The starting design is a 92-residue minibinder directed at a PadR family transcriptional regulator from Halobacteria, and it takes up no well-defined position on that target. Every structure and effect described here is predicted, and none rests on a binding measurement.

Target sequence, which may be a single domain of the protein: MATFTGFQRDQLMVIAGLDNPSGQALKEDLEKEYDSEINHGRLYPNLDTLVYSGFVEKGTIDRRTNSHQITEEGRSALTDHLEWEQQYF

Starting binder sequence: MTYFEKVIAIAKELGYTVTEDEIDPELNVEAADITTKRDDGRYRLVWLQVRIDKETIVLGSSEYSDEEPKNLEDPESETVNTLEELEAFLRQ

Predicted structure:
């Protein structure tokens, strides 16, 4: 069973590497890697799926901005995926 | 006419312009960013996602102006299940 999509995995990886990023910070890092714009209608519902699945915990930076932190469950799921990929390199 | 096309037609009738759209094939959804200028001169950005095989719309909004930079983070999304609920949201 798929744990997350490729886009969601990329979101989770960036979140794990940043210090409690906002959704905007996540978007900017992904756009830099993709060399293209990512619309909000793709970004936020996928991010909410990660929160609902228990892989990301939503917090607050200020009244207008949320923060996102990878959970132990999210880190474990991501690590399992990376170990699977390692078998082919 | 697809359900997504109906959604966009309603948004345009209400004065919104589509600024970006794309399909997410992994989630079987079509997503759009739409914008309008309010009477007070502020802009409203609405982001939305339509499930291609369902009549479910996930959406949220942010407001900005030339003096107050766009806050592109919307901390909460909302699900609406009818075009009437969509219209009510877009009229806010």
């Amino acid at each position: 069973m798929a744990t997350f999509t490729g886009f969601q995995r990329d979101q989770l990886m960036v979140i794990a590497g940043l210090d409690n990023p906002s959704g905007q910070a996540l978007k900017e890092d992904l756009e830099k890697e993709y060399d293209s714009e990512i619309n909000h209608g793709r970004l936020y519902p996928n991010l909410d799926t990660l929160v609902y699945s228990g892989f990301v915990e939503k917090g607050t930076i200020d009244r207008r901005t949320n923060s996102h932190q990878i959970t132990e469950e999210g880190r474990s799921a991501l690590t399992d995926h990376l170990e699977w990929e390692q078998q082919y390199f | 006419m697809t359900y997504f096309e109906k959604v966009i037609a309603i948004a345009k009738e209400l004065g919104y312009t589509v600024t970006e759209d794309e399909i997410d094939p992994e989630l079987n959804v079509e997503a759009a960013d739409i914008t309008t200028k309010r009477d007070d001169g502020r802009y409203r950005l609405v982001w939305l996602q339509v499930r291609i095989d369902k009549e479910t719309i996930v959406l949220g909004s942010s407001e900005y102006s030339d003096e107050e930079p766009k806050n592109l983070e919307d901390p909460e999304s909302e699900t609406v299940n009818t075009l009437e609920e969509l219209e009510a949201f877009l009229r806010q």

Each step mutates the best design so far, called the template, and is compared with it. Mutations are always in the binder.

## Step 1: Glu20, Glu22 and Ala32

Glu20 to Ser and Glu22 to Val in the first strand, with Ala32 to Val in the second, are predicted to improve binding. The binder now settles on a definite site. Ser20 lies against the target's Asn39 and hydrogen bonds to it, both valines graze Asn39, and Val32 also brushes the target's Gly41. Shorter, uncharged side chains may fit here better than the glutamates did, although no single mutation can be credited. This variant becomes the template.

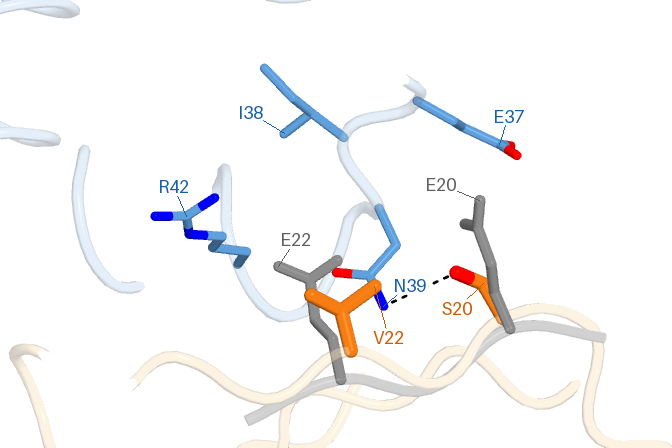
Glu20 to Ser and Glu22 to Val near the target's Glu37, Asn39 and Arg42, with old side chains in gray, new ones in orange and target residues in blue. Only one of the repeated predictions is pictured each time, with dashes for its possible hydrogen bonds; only those that persist from model to model count as bonds in the text.

## Step 2: Ala31

With Ala31 to Arg, in the second strand, predicted binding is sharply reduced. Alanine rests against the target's Gly41 and Arg42 while its backbone hydrogen bonds to Asn39; with arginine, the binder has no reliable placement. A long, positive side chain is probably hard to accommodate so close to the target's own arginine. Ala31 stays.

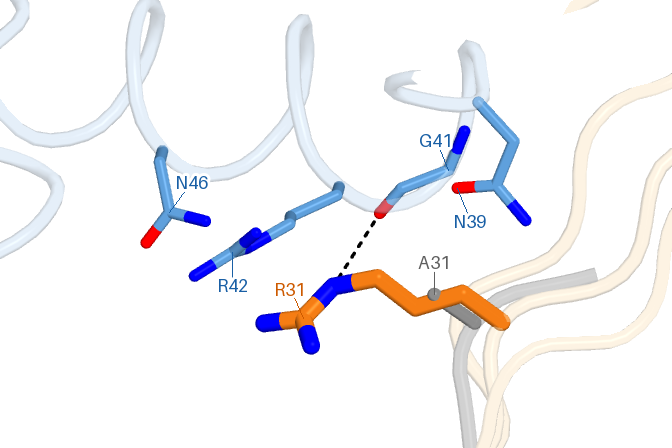
Ala31 to Arg beside the target's Asn39, Gly41 and Arg42.

## Step 3: Asp33

Asp33 to Tyr, further along that strand, is expected to hurt considerably. Aspartate nestles against the target's Asn39 and His40, hydrogen bonding to His40 and to the backbone of His40 and Gly41. A carboxylate suits the exposed backbone amides at the start of a helix, and tyrosine presumably cannot reproduce this arrangement. The variant has no dependable binding mode and is dropped.

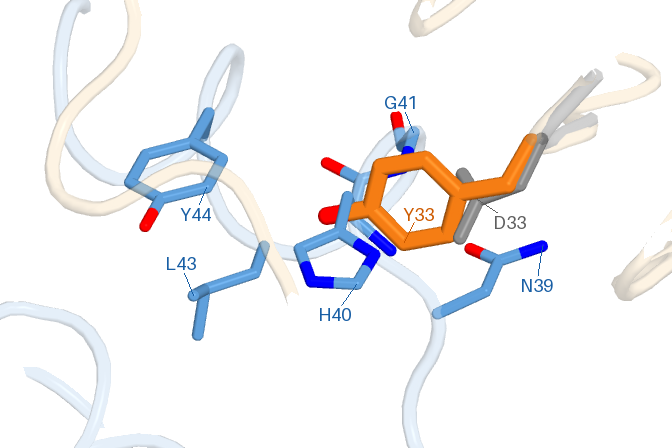
Asp33 to Tyr, with the variant laid onto the earlier design's pose, near the target's Asn39, His40 and Gly41.

## Step 4: Ile23

Ile23 to Pro, in the first strand, outperforms the template in silico. Neither residue makes a lasting contact with the target. Elsewhere, the binder's Asp74 shifts from the target's Tyr44 to Thr65, and the binder's Gln49 loses a hydrogen bond to the backbone of the target's Gly41. These changes do not clearly explain the gain, though proline may act by restricting the local backbone. Pro23 is carried forward.

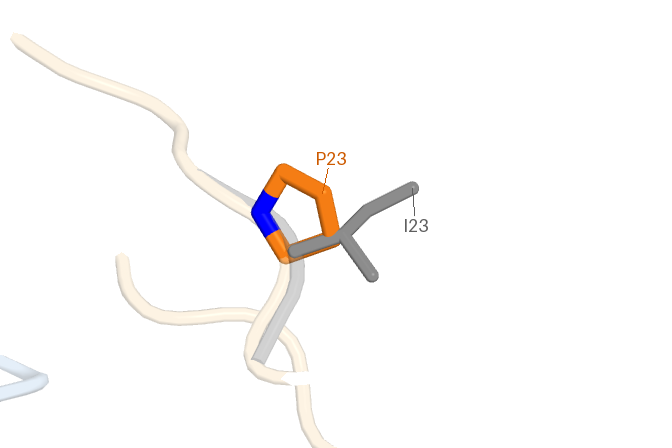
Ile23 to Pro, with no target residue close enough to be drawn.

## Step 5: Gln49

Gln49 to Leu, in the third strand, is predicted to impair binding. Both side chains lie against the target's Pro45, so the greater hydrophobicity of leucine brings no new partner. At a distance, the binder's Glu26 loses its packing against the target's Thr5, but the link to the mutation is unclear. The template keeps glutamine.

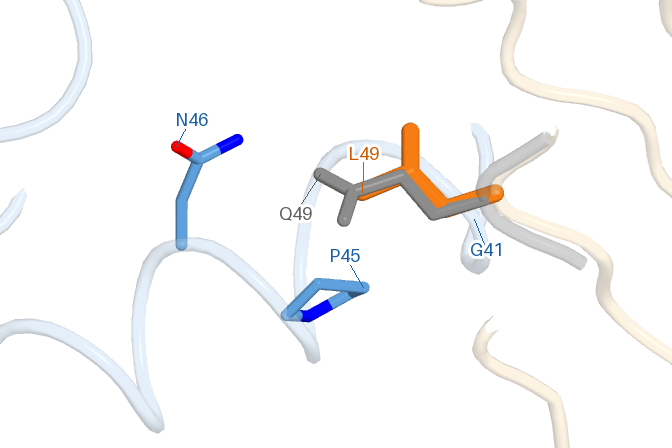
Gln49 to Leu next to the target's Gly41, Pro45 and Asn46.

## Step 6: Asp33

Asp33 to Thr underperforms by a wide margin in silico. The hydrogen bonds from aspartate to the target's His40 and Gly41 give way to a complex with no settled geometry. Since small, polar threonine fares as poorly as tyrosine, bulk alone is an unlikely explanation, and the carboxylate itself appears to matter. Asp33 is retained.

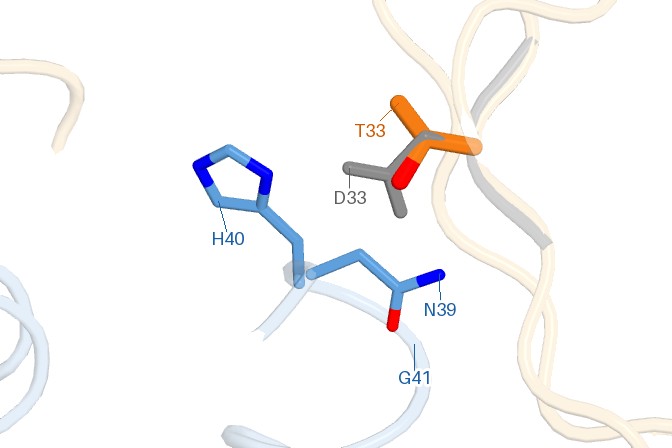
Asp33 to Thr, with the variant laid onto the earlier design's pose, beside the target's Asn39, His40 and Gly41.

## Step 7: Val29 and Lys70

Val29 to Ala in the second strand, together with Lys70 to Asp in a loop, is expected to help greatly. Position 29 has no persistent target contact in either form. Lys70 has none either, whereas Asp70 just reaches the target's Arg64. Reversing the charge near an arginine is a plausible benefit, but no salt bridge appears and neither mutation is tested alone. The gain comes even as the binder's Asp74 loses contacts with the target's Arg64, Thr65 and Asn66. Both mutations enter the template.

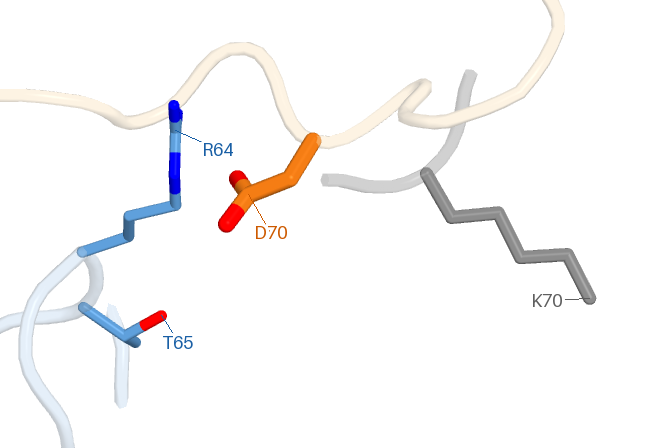
Lys70 to Asp, with the old binder laid onto the new pose, near the target's Arg64 and Thr65.

## Step 8: Gln49, Asp70 and Glu76

When Gln49 to Lys is combined with the loop mutations Asp70 to Glu and Glu76 to Gln, predicted binding is much reduced. Locally, little changes: Lys49 still meets the target's Pro45, position 70 trades a faint contact with Arg64 for one with His40, and position 76 still skims Asp48 and Lys58. The binder's Asp74 gains packing against the target's Tyr44, but its Asp24 loses both packing and a salt bridge with the target's Arg42. That loss may account for the decline, though it cannot be traced to one mutation. None is kept.

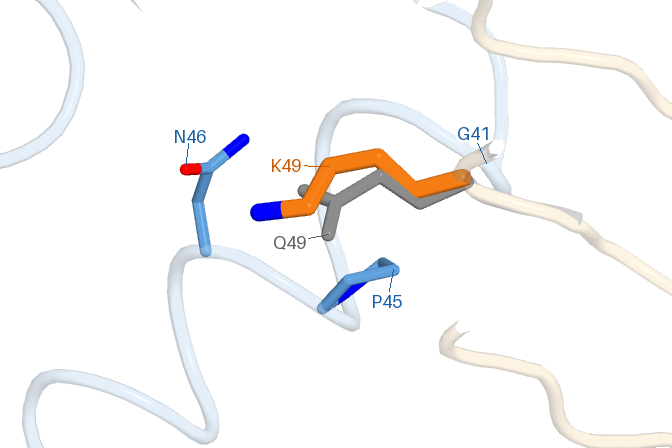
Gln49 to Lys near the target's Gly41, Pro45 and Asn46.

## Step 9: Ser20 and Glu68

Ser20 to Val and the loop mutation Glu68 to Tyr are predicted to impair binding severely. Valine still touches the target's Asn39 but has no hydroxyl to hydrogen bond with it. Tyrosine gives up the salt bridge from Glu68 to the target's Arg64 and finds no stable substitute. The binder's Asp24 also parts from the target's Arg42, and its Glu26 from the backbone of Phe7. New contacts from the binder's Asp33, Leu72 and Asp74 apparently cannot offset these polar losses, and the template stands.

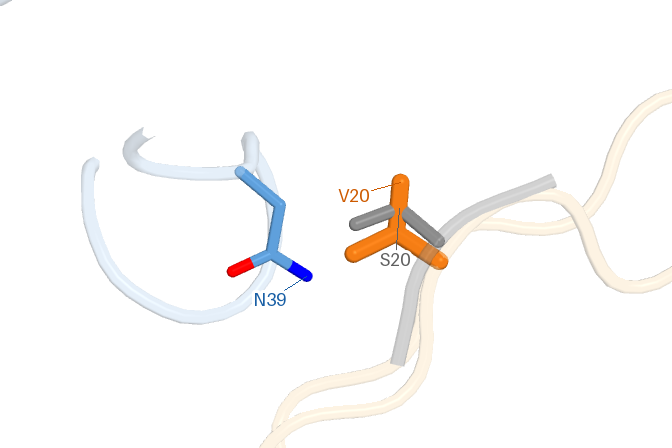
Ser20 to Val beside the target's Asn39.

## Step 10: Leu48

Leu48 to Met, in the third strand, leaves predicted binding essentially unchanged. Each side chain makes only a glancing contact with the target's Gly41, so exchanging one hydrophobic residue for another probably means little to the interface. Leucine remains.

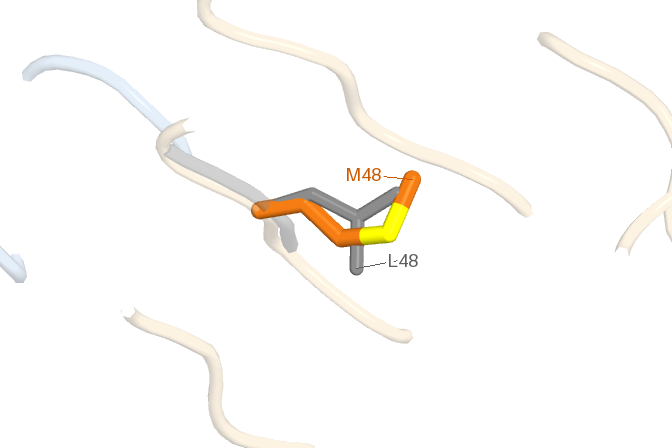
Leu48 to Met, with no target residue near enough to be shown.

## Step 11: Pro75

The loop mutation Pro75 to Leu is expected neither to help nor to hurt. Proline sits against the target's Tyr44 and Asn66. Leucine keeps the Tyr44 contact, loses Asn66 and forms a hydrogen bond from its backbone to the target's Lys58. The exchange seems roughly even, and proline is kept.

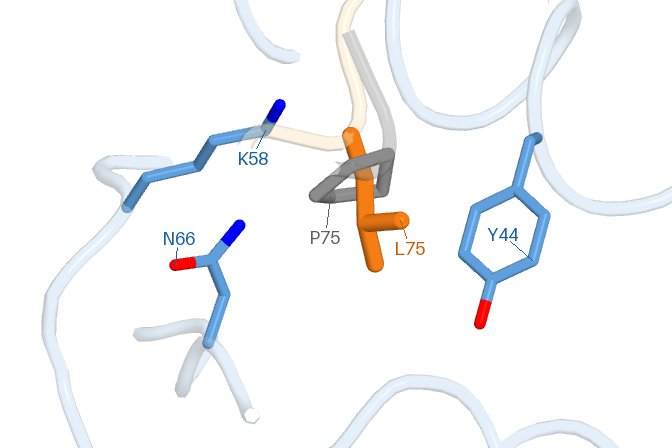
Pro75 to Leu among the target's Tyr44, Lys58 and Asn66.

## Step 12: Trp47

Predicted binding is improved by Trp47 to Met, in the third strand. Tryptophan covers the target's His40, Gly41, Tyr44 and Pro45, and methionine keeps all but Gly41. Meanwhile the binder's Asp74 gains packing and a hydrogen bond with the target's Tyr44, along with a backbone-to-backbone hydrogen bond to Arg64. The slimmer, more flexible side chain may preserve the hydrophobic contact while letting that loop come closer. Met47 joins the template.

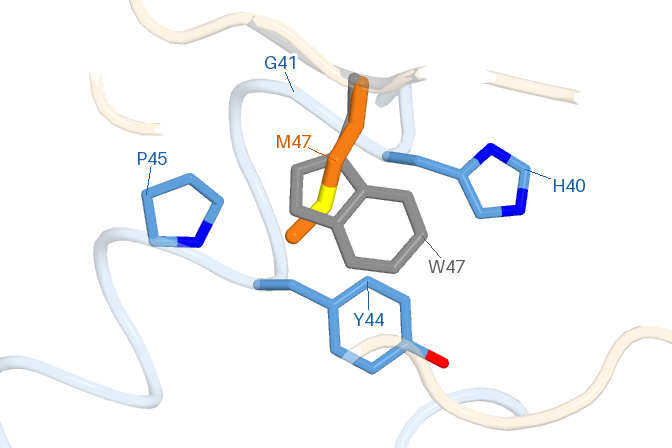
Trp47 to Met against the target's His40, Gly41, Tyr44 and Pro45.

## Step 13: Ala31, Gln49 and Leu72

Ala31 to Phe, Gln49 to Leu and Leu72 to Phe together underperform badly in silico. Each position keeps its target partners: Asn39, Gly41 and Arg42 for Phe31, Pro45 for Leu49, and His40 for Phe72. However, the binder's Asp24 loses its salt bridge to the target's Arg42, its Ser20 loses a hydrogen bond to Glu37, and its Glu76 approaches the like-charged Asp48. Bulk at position 31 could displace Asp24 from the arginine, which would fit step 2, but the mutations are not separated here. All are discarded.

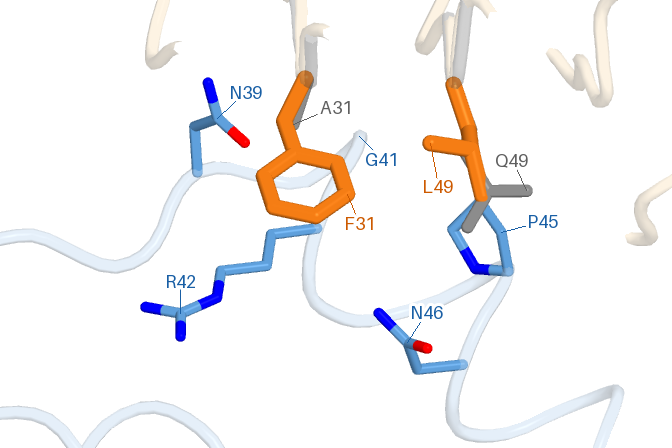
Ala31 to Phe and Gln49 to Leu near the target's Asn39, Gly41, Arg42 and Pro45.

## Step 14: Asp24, Leu27 and Leu45

Asp24 to Phe in the first strand, Leu27 to His in the following loop and Leu45 to Val in the third strand are expected to hurt substantially. In the template, Asp24 forms a salt bridge with the target's Arg42 and a hydrogen bond with Asn46, while Leu27 leans on the target's Thr5 and Leu45 on His40. The variant cannot be placed with any certainty. Removing the Asp24 charge is a likely cause, although altered packing at either leucine could contribute. The template is left as it is.

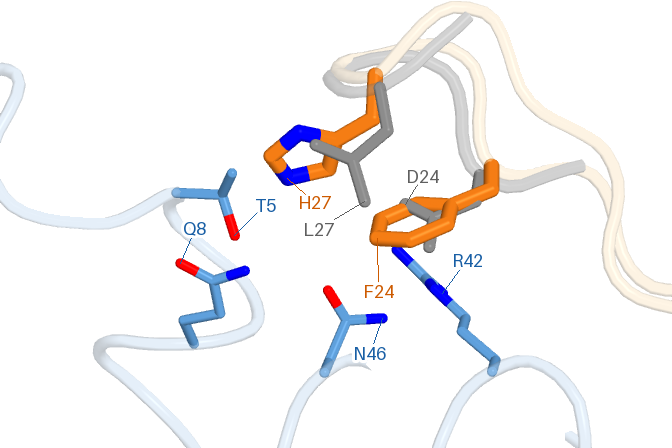
Asp24 to Phe and Leu27 to His, with the variant laid onto the earlier design's pose, near the target's Thr5, Arg42 and Asn46.

## Step 15: Met47 and Asp74

After Met47 to Pro and the loop mutation Asp74 to Glu, predicted binding is about the same. Proline keeps the target's His40 but no longer reaches Tyr44 or Pro45. The longer glutamate preserves the aspartate's contacts with the target's Tyr44, Arg64, Thr65 and Asn66, and adds hydrogen bonds to the backbone of Gly23 and Gln24. The binder's Ser77 gains packing against the target's Asp48, while its Ser20 loses the bond to Glu37. Gains and losses may cancel, and neither mutation is adopted.

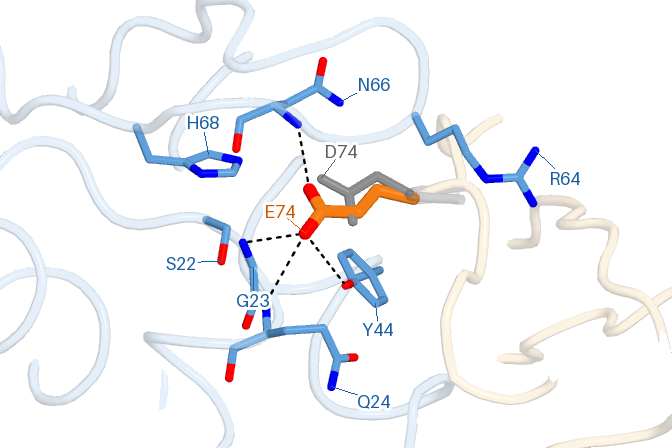
Asp74 to Glu among the target's Gly23, Gln24, Tyr44, Arg64 and Asn66.

## Step 16: Leu48, Asn71 and Leu72

Leu48 to Ala, Asn71 to Glu and Leu72 to Lys perform on a par with the template in silico. Ala48 remains marginal to the target's Gly41, against which the binder's Met47 now packs. Glu71 only brushes the target's Arg64, losing the packing and backbone hydrogen bond of asparagine, and Lys72 replaces firm contact with His40 by light touches on His40 and Arg64. These positions seem tolerant, at least in combination. The set is not carried forward.

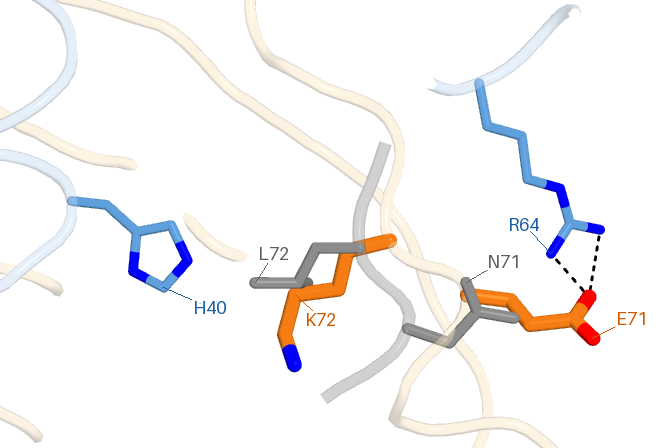
Asn71 to Glu and Leu72 to Lys near the target's His40 and Arg64.

## Step 17: Gln49

On the present template, Gln49 to Leu leaves predicted binding unchanged. Leucine again takes over the contact with the target's Pro45, and the binder's Glu76 moves near the target's similarly charged Asp48. The penalty in step 5 therefore seems to depend on the surrounding design, but leucine offers no advantage in either setting. Gln49 stays.

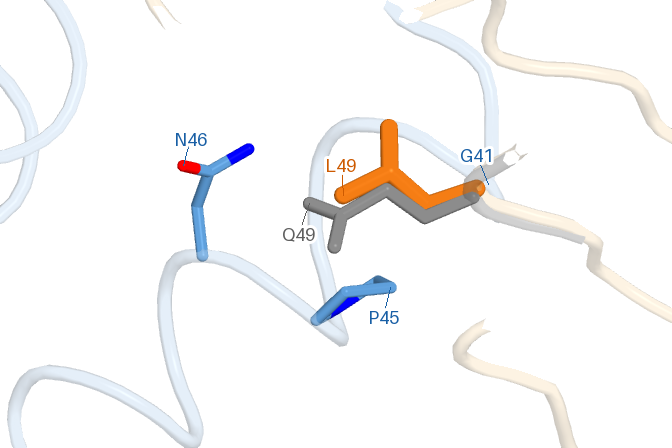
Gln49 to Leu beside the target's Gly41, Pro45 and Asn46.

## Step 18: Pro23

Pro23 to Gln is predicted to make no real difference to binding. Both residues lie at the fringe of the target's Arg42, and the binder's Val22 now packs against that arginine. The ring of proline is thus apparently dispensable here, which weakens backbone rigidity as an explanation for step 4. The template retains proline.

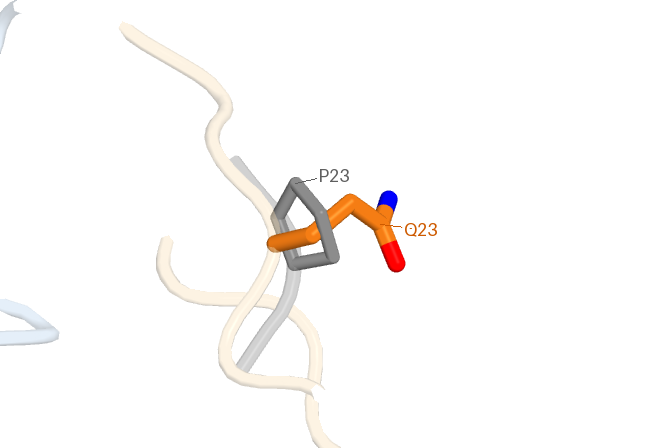
Pro23 to Gln, with no target residue within drawing range.

## Step 19: Asn71

With Asn71 to Gly, predicted binding holds level. Glycine loses the packing against the target's Arg64 but keeps the backbone hydrogen bond, which needs no side chain. The binder's Glu68 also forms a salt bridge with Arg64, perhaps compensating. Asparagine is kept.

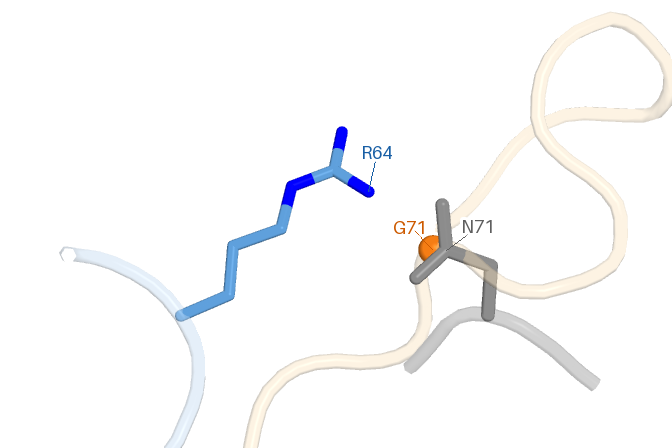
Asn71 to Gly next to the target's Arg64.

## The resulting design and its interface

The best design overall is the template from step 12, which carries Glu20 to Ser, Glu22 to Val, Ile23 to Pro, Val29 to Ala, Ala32 to Val, Trp47 to Met and Lys70 to Asp. It far outperforms the starting design in silico and has a well-defined predicted interface.

Final binder sequence: MTYFEKVIAIAKELGYTVTSDVPDPELNAEAVDITTKRDDGRYRLVMLQVRIDKETIVLGSSEYSDEEPDNLEDPESETVNTLEELEAFLRQ

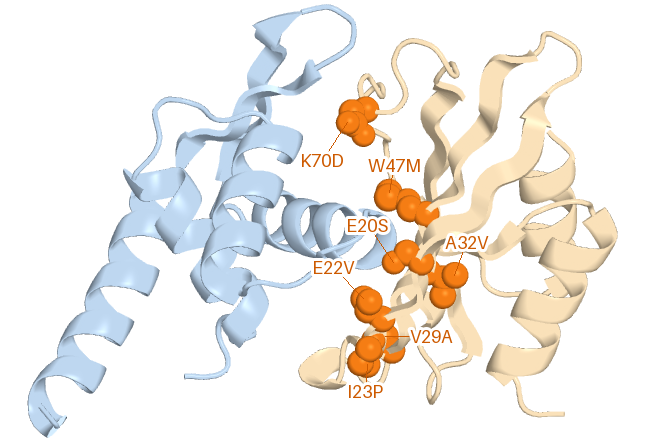
The whole final complex, with the target in pale blue, the binder in pale orange and side chains that differ from the start as orange spheres.

The predictions favor a binder that grips the target's Asn39 and the helix after it with well-placed polar groups. The clearest requirement is aspartate at binder position 33, bonded to the target's His40 and Gly41. Asp24 also appears important, since every variant that loses its salt bridge to the target's Arg42 fares much worse, although each carries several mutations. Alanine is preferred at position 31, and serine at position 20 supplies hydrogen bonds to the target's Glu37 and Asn39.

Around this core, the target's His40, Tyr44 and Pro45 are met by the binder's Leu45, Met47 and Gln49, with methionine favored over tryptophan at position 47. The binder's Glu26 and Leu27 cover the target's Thr5. An acidic binder loop suits the region around the target's Arg64: Glu73 forms a salt bridge with it, and Asp74 bonds to the target's Tyr44 and to the backbone of Arg64 and Asn66. Binder positions 23, 48, 71 and 75 accept the alternatives tried on the later templates.

The predictions argue against replacing the carboxylates at binder positions 24 and 33, putting a large or positive residue at position 31, or trading polar contacts for hydrophobic bulk.